Mutating a nanobody against the heme-degrading monooxygenase HmoA

The target is HmoA, a heme-degrading monooxygenase from Burkholderiales, and the sequence used may be one domain of the protein. The site is a largely helical surface, bordered by strands and loops, that mixes hydrophobic side chains with charged ones.

Target sequence: MILEVASLMIRPGGQAAFEAAFEKAQRLIVGIDGYLSHELQHSIEHEHHYTLLIEWRSLEAPTLGFRKSPGFLRWRELLQEHLEVPPSIEHFQAVAAPARAFRPD

Starting nanobody: QVQLVETGGGLVQPGGSLKLSCAASGSISSFDMMGWYRQAPGKQRELVATMFKGGGVLSEDSVKGRFTISRDNAKNTVYLQMNSLKPEDTAVYYCNALNLGWSYDDYWGQGTQVTVSS

Residues are numbered sequentially along each chain, not by an antibody scheme. At the start, the nanobody's framework and CDR2 lie against target L59, E60 and L64, while CDR3 runs past target R67 toward W75, L79 and P87. All structures and outcomes here are computed: a score for the predicted interface judges each mutant, and nothing is measured at the bench. Every mutation is in the nanobody and is made on the parent, meaning the best design so far.

Y104I, in CDR3, outperforms the starting design in silico. The tyrosine rests against target F72 and L73, whereas the isoleucine only grazes these two and R76. A smaller hydrophobic side chain may let the loop settle more comfortably, although the contacts alone do not explain the gain. This mutant becomes the parent.

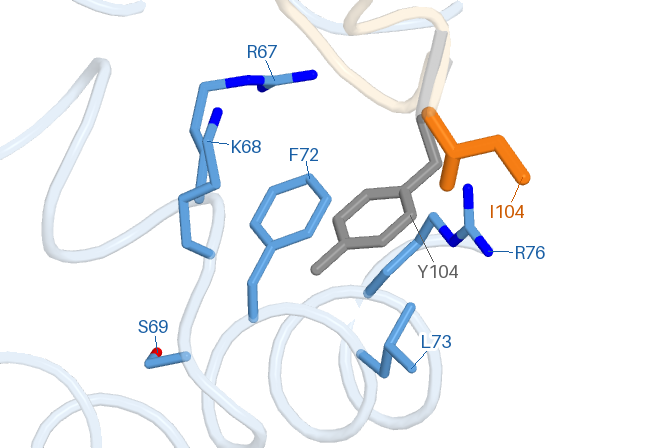
Y104I near target F72, L73 and R76, with the old side chain in gray, the new one in orange and target residues in blue. Only one of the repeated predictions is pictured each time, with dashes for its possible hydrogen bonds; some don't hold up in repeat predictions, and the text doesn't count them.

G101F, also in CDR3, is inferior by the score. The glycine makes a backbone hydrogen bond to target R67, but with phenylalanine the complex cannot be modelled with confidence. Glycine takes little room and allows backbone angles that other residues resist, and the loop may depend on either property.

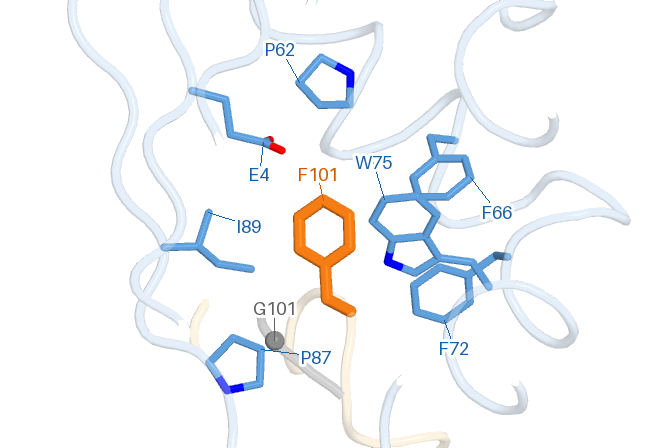
G101F with target F66, F72, W75, P87 and I89.

D106L underperforms in silico. This CDR3 aspartate forms a salt bridge with target K68. Leucine cannot pair with a charge, and the nanobody shifts to a different pose in which L106 meets target P70. A polar residue here plausibly helps position the loop beside a positively charged stretch of the target.

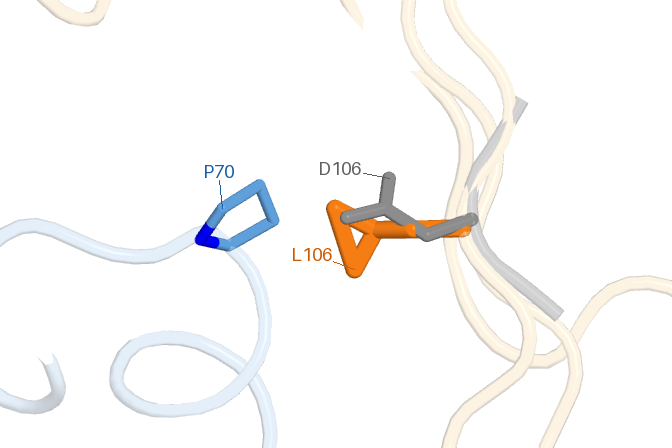
D106L beside target P70, with the old binder laid onto the new pose.

G101E also scores below the parent. In place of the glycine's backbone bond to target R67, the prediction offers no dependable arrangement of the two proteins. Since a charged side chain fares poorly just as an aromatic one does, the difficulty may lie in having a side chain at all.

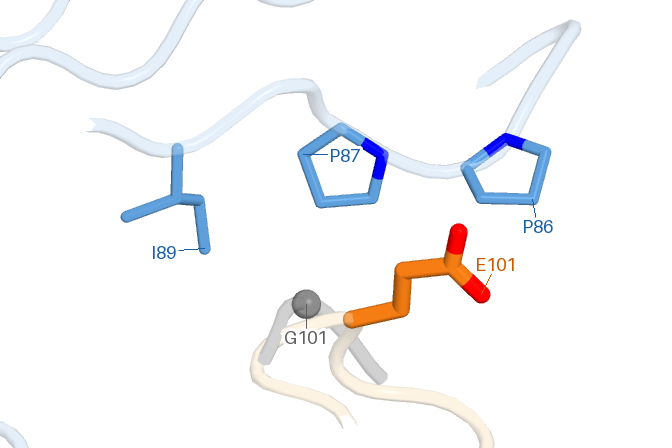
G101E with target P86, P87 and I89.

G101P is far inferior by the score, and its placement on the target is again uncertain. Proline locks the backbone and has no amide hydrogen to donate. It is the opposite of glycine in flexibility, which probably accounts for the larger penalty.

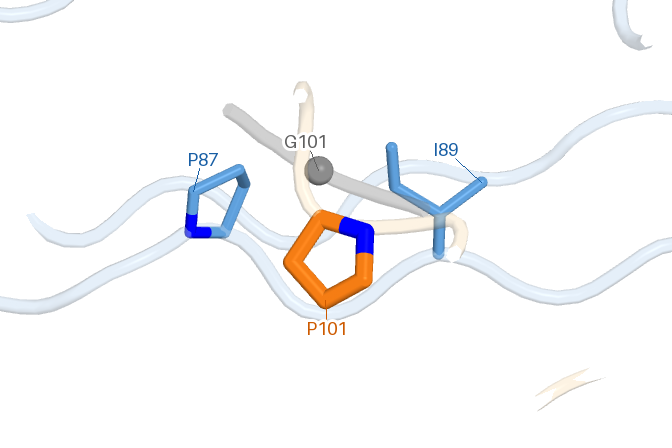
G101P with target P87 and I89.

W102Y underperforms by a wide margin. The CDR3 tryptophan lies among target W75, R76, L79, Q80, L83, P86 and P87, and makes a backbone hydrogen bond to R76. Tyrosine yields no reliable model of the complex. Although aromatic, its single ring is presumably too small to fill this mostly hydrophobic pocket.

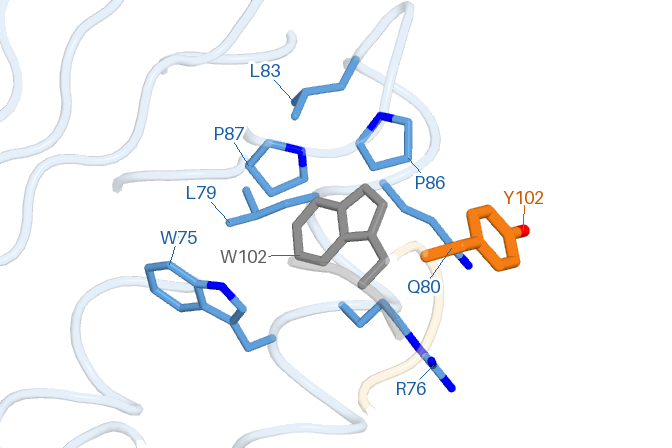
W102Y laid onto the earlier design's pose, among target W75, R76, L79, L83 and P87.

L98I, in CDR3, is on a par with the parent. The leucine only brushes target T63 and R67, and isoleucine sits more closely against both. Around target R67, the nanobody gains a backbone bond from D105 and a salt bridge from D106, but loses backbone bonds from N99 and G101. The exchanges appear to cancel, and the leucine stays.

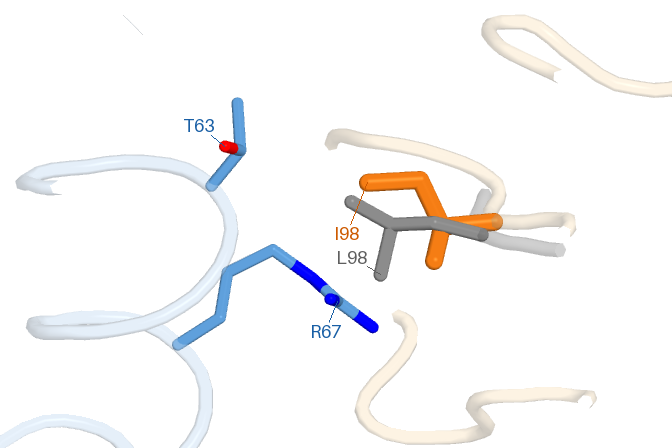
L98I beside target T63 and R67.

L58Y, in CDR2, is superior by the score. Leucine touches only target L59, while tyrosine keeps that contact and extends to Q93 on a neighboring strand. A broad, flat ring probably covers the hydrophobic L59 better than a branched chain does. The new parent carries both Y104I and L58Y.

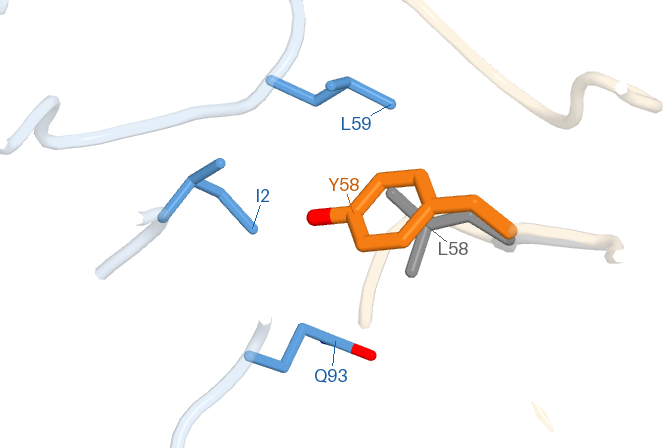
L58Y with target I2, L59 and Q93.

With L98Y, the design underperforms in silico. Where leucine makes only light contact, tyrosine donates a hydrogen bond to the backbone of target T63 and leans on R67. However, nanobody G101 loses its bond to R67, and W102 trades target Q80 and P86 for L8 and W75. The rigid ring may push the loop out of place at a cost that one hydrogen bond cannot repay.

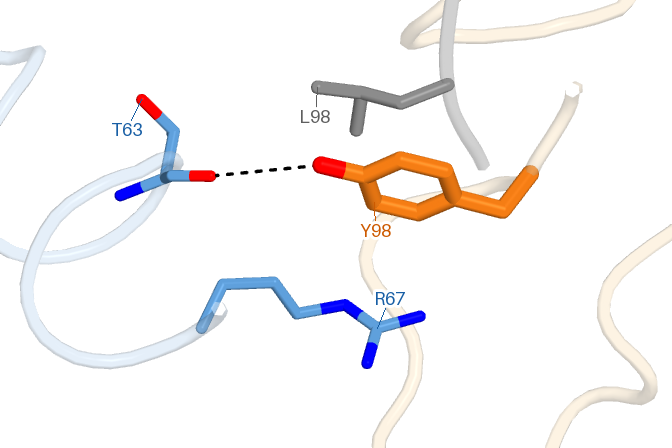
L98Y beside target T63 and R67.

Y58F leaves the score essentially unchanged. Removing the hydroxyl gives up the contact with target Q93 but preserves the one with L59. The comparison suggests that the ring provides the benefit at position 58 and that reaching Q93 adds little. The parent keeps its tyrosine.

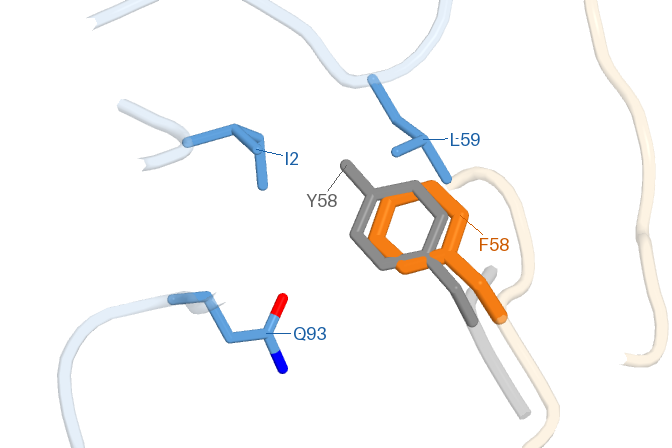
Y58F with target I2, L59 and Q93.

L100V, in CDR3, is far inferior to the parent by the score. Leucine spans I89 and H91 on a target strand, whereas valine, one carbon shorter, reaches only I89. The lost reach to H91 is a likely cause, and valine's branching next to the backbone may also strain the loop. Even a conservative mutation can carry a large predicted cost.

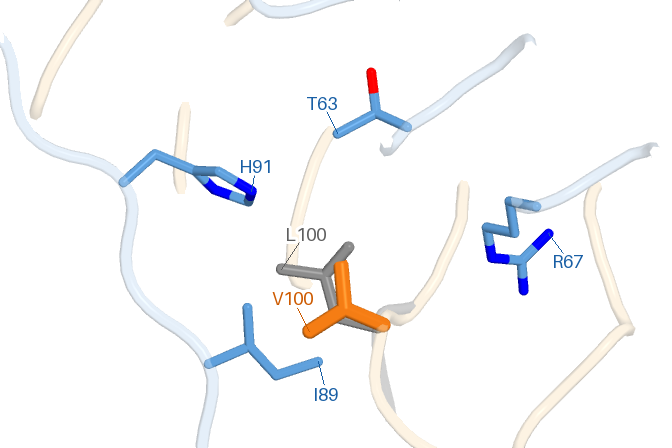
L100V with target T63, R67, I89 and H91.

Y58D underperforms the parent in silico. Aspartate still touches target L59, but it loses Q93 and puts a negative charge close to target E60. Elsewhere, nanobody L47 leaves target L59 and D106 leaves K68, while W102 picks up W75. Charge repulsion and poorer coverage of L59 together offer a reasonable explanation.

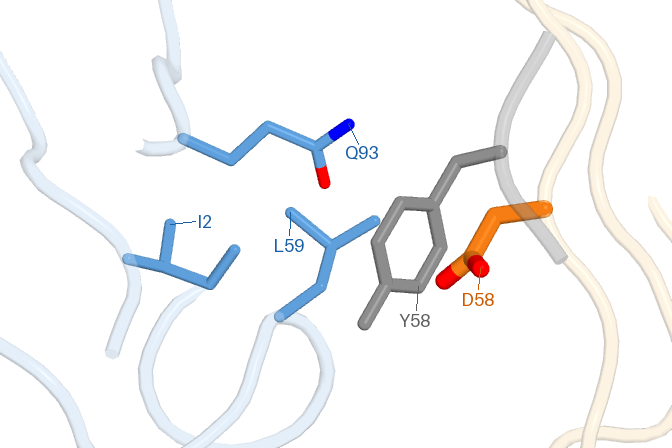
Y58D with target I2, L59 and Q93.

S103R, in CDR3, gives an inferior score. Arginine keeps the serine's backbone hydrogen bond to target R67 and adds no contact, while nanobody D106 slips away from K68. A long, positive side chain may be a poor match for a surface already bearing R67, K68 and R76, though no direct repulsion is seen.

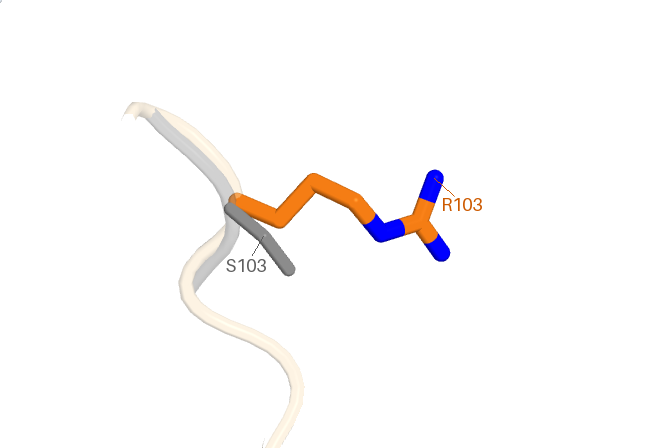
S103R, with no target residue close enough to be drawn.

W102Q falls far below the parent in silico. In this parent the tryptophan bonds to target R76 through the backbone and nestles against R76, L79, Q80, P86 and P87. With glutamine, no trustworthy pose emerges. Its amide can donate a hydrogen bond, as the indole can, but it lacks the wide nonpolar face that the pocket seems to need.

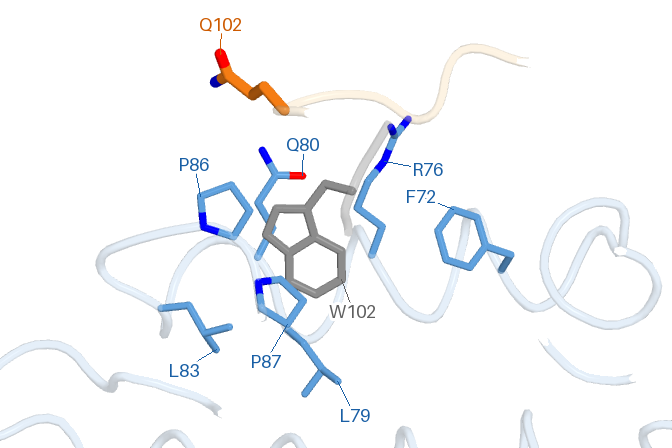
W102Q laid onto the earlier design's pose, among target R76, L79, Q80, P86 and P87.

G101W is inferior by the score. Instead of the glycine's bond to target R67, the new tryptophan makes a backbone bond to R76 and lies against R76, Q80, L83 and P87. Nanobody L98 and D106 gain contacts with R67, but W102 loses R76, L79 and P87. The two tryptophans appear to compete for one pocket, so the added contacts largely replace existing ones. All four replacements of this glycine score below it.

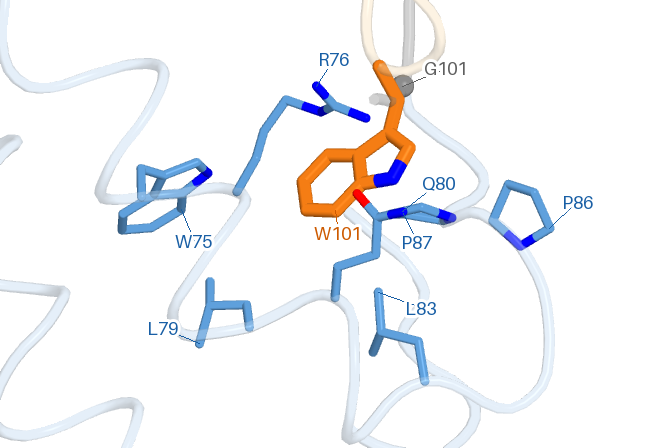
G101W with target R76, L79, Q80, L83 and P87.

L98Q outperforms the parent by a wide margin. In place of leucine's glancing contacts, glutamine hydrogen-bonds to both the backbone of target T63 and to R67, and also lies along R67. In the framework, Y37 gains a hydrogen bond to T63 and R45 meets target L64. There are apparent costs: nanobody E46 approaches the like charge of target E60, L47 and G101 lose their backbone bonds to target E60 and R67 respectively, and L100 leaves I89.

Tyrosine at position 98 also bonds to T63, so that bond alone is not enough. Glutamine probably succeeds because it is slim and flexible, and its amide can both donate and accept hydrogen bonds. The result also suggests that G101 matters more for loop shape than for its bond to R67. L98Q joins Y104I and L58Y in the parent.

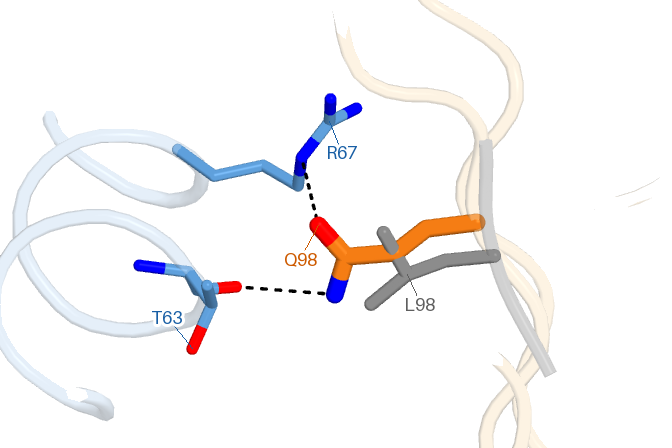
L98Q beside target T63 and R67.

W102D is far inferior by the score. The parent's tryptophan now contacts target L8, W75, L79, L83 and P87 and retains its backbone bond to R76, while the aspartate mutant cannot be placed with any certainty. A short, charged group is a poor occupant of a hydrophobic pocket, even with an arginine nearby.

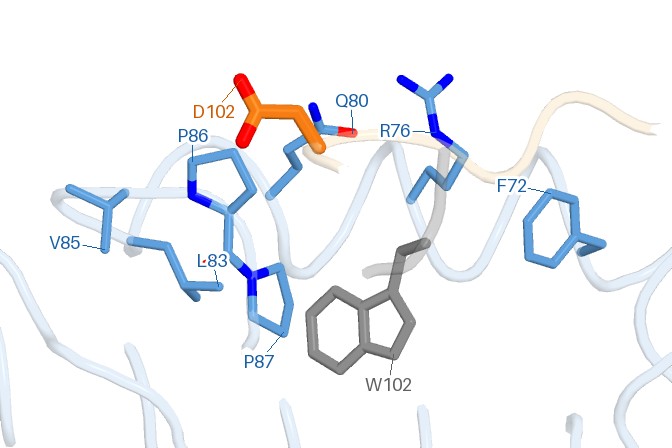
W102D laid onto the earlier design's pose, among target R76, Q80, L83, P86 and P87.

S103N greatly underperforms in silico. The backbone bond from position 103 to target R67 survives, and nanobody G101 regains its own, but D105 loses one. The nanobody's E46 and E60 also move away from the target's E60, which ought to help. These contacts do not readily explain so large a drop.

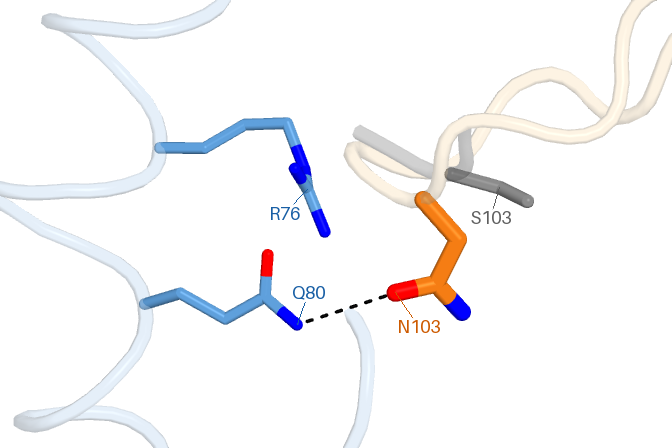
S103N with target R76 and Q80.

S103V likewise scores far below the parent. Valine preserves the backbone bond to target R67, G101 regains its bond, and nanobody I104 meets target L73. Against this, D105 and D106 lose their hold on R67, and framework W108 leaves target K68. Arginine, asparagine and valine all keep the serine's backbone bond yet score lower, so its small hydroxyl side chain may be important to the shape of the loop.

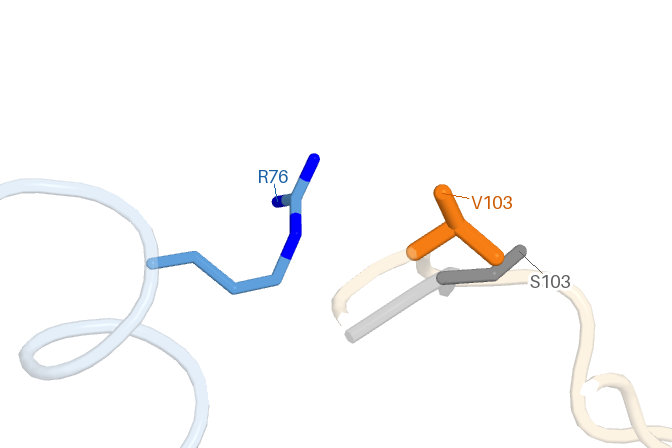
S103V with target R76.

The best design overall carries L58Y, L98Q and Y104I. It is far superior to the starting nanobody by the score, and its interface is predicted with confidence.

Final nanobody: QVQLVETGGGLVQPGGSLKLSCAASGSISSFDMMGWYRQAPGKQRELVATMFKGGGVYSEDSVKGRFTISRDNAKNTVYLQMNSLKPEDTAVYYCNAQNLGWSIDDYWGQGTQVTVSS

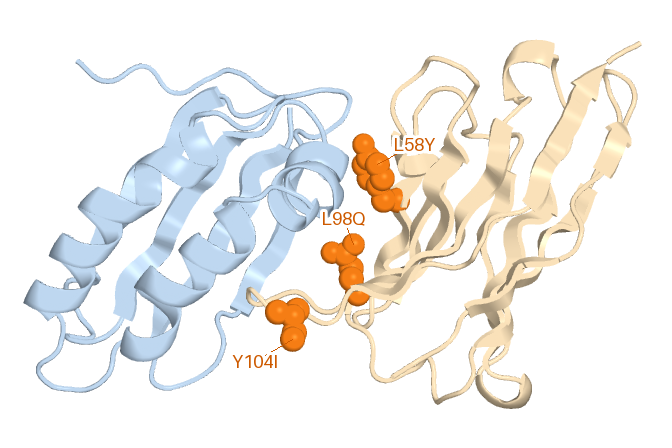
The final complex, with the target in pale blue, the binder in pale orange and the side chains that differ from the start as orange spheres.

For this target, the predictions favor an interface carried mainly by CDR3. They call for tryptophan at nanobody position 102, in the pocket lined by target L8, W75, L79, L83 and P87, and for glutamine at 98, bridging target T63 and R67. Leucine at 100 reaches target H91, and isoleucine is preferred to tyrosine at 104. Glycine at 101 and serine at 103 seem to shape a loop that offers several backbone hydrogen bonds to target R67, and aspartate is preferred to leucine at 106 beside it. In CDR2, an aromatic ring at 58, either tyrosine or phenylalanine, covers target L59. The nanobody's M33, Y37, R45, L47 and W108 complete the modelled contact along target L59 to K68, although none of them is tested by mutation.

The predictions disfavor a smaller residue at 100 or 102, any of the tested replacements at 101 or 103, a bulky ring at 98, and a negative charge at 58 near target E60. They also warn against new contacts that come at the price of unseating the tryptophan or disturbing the loop around it.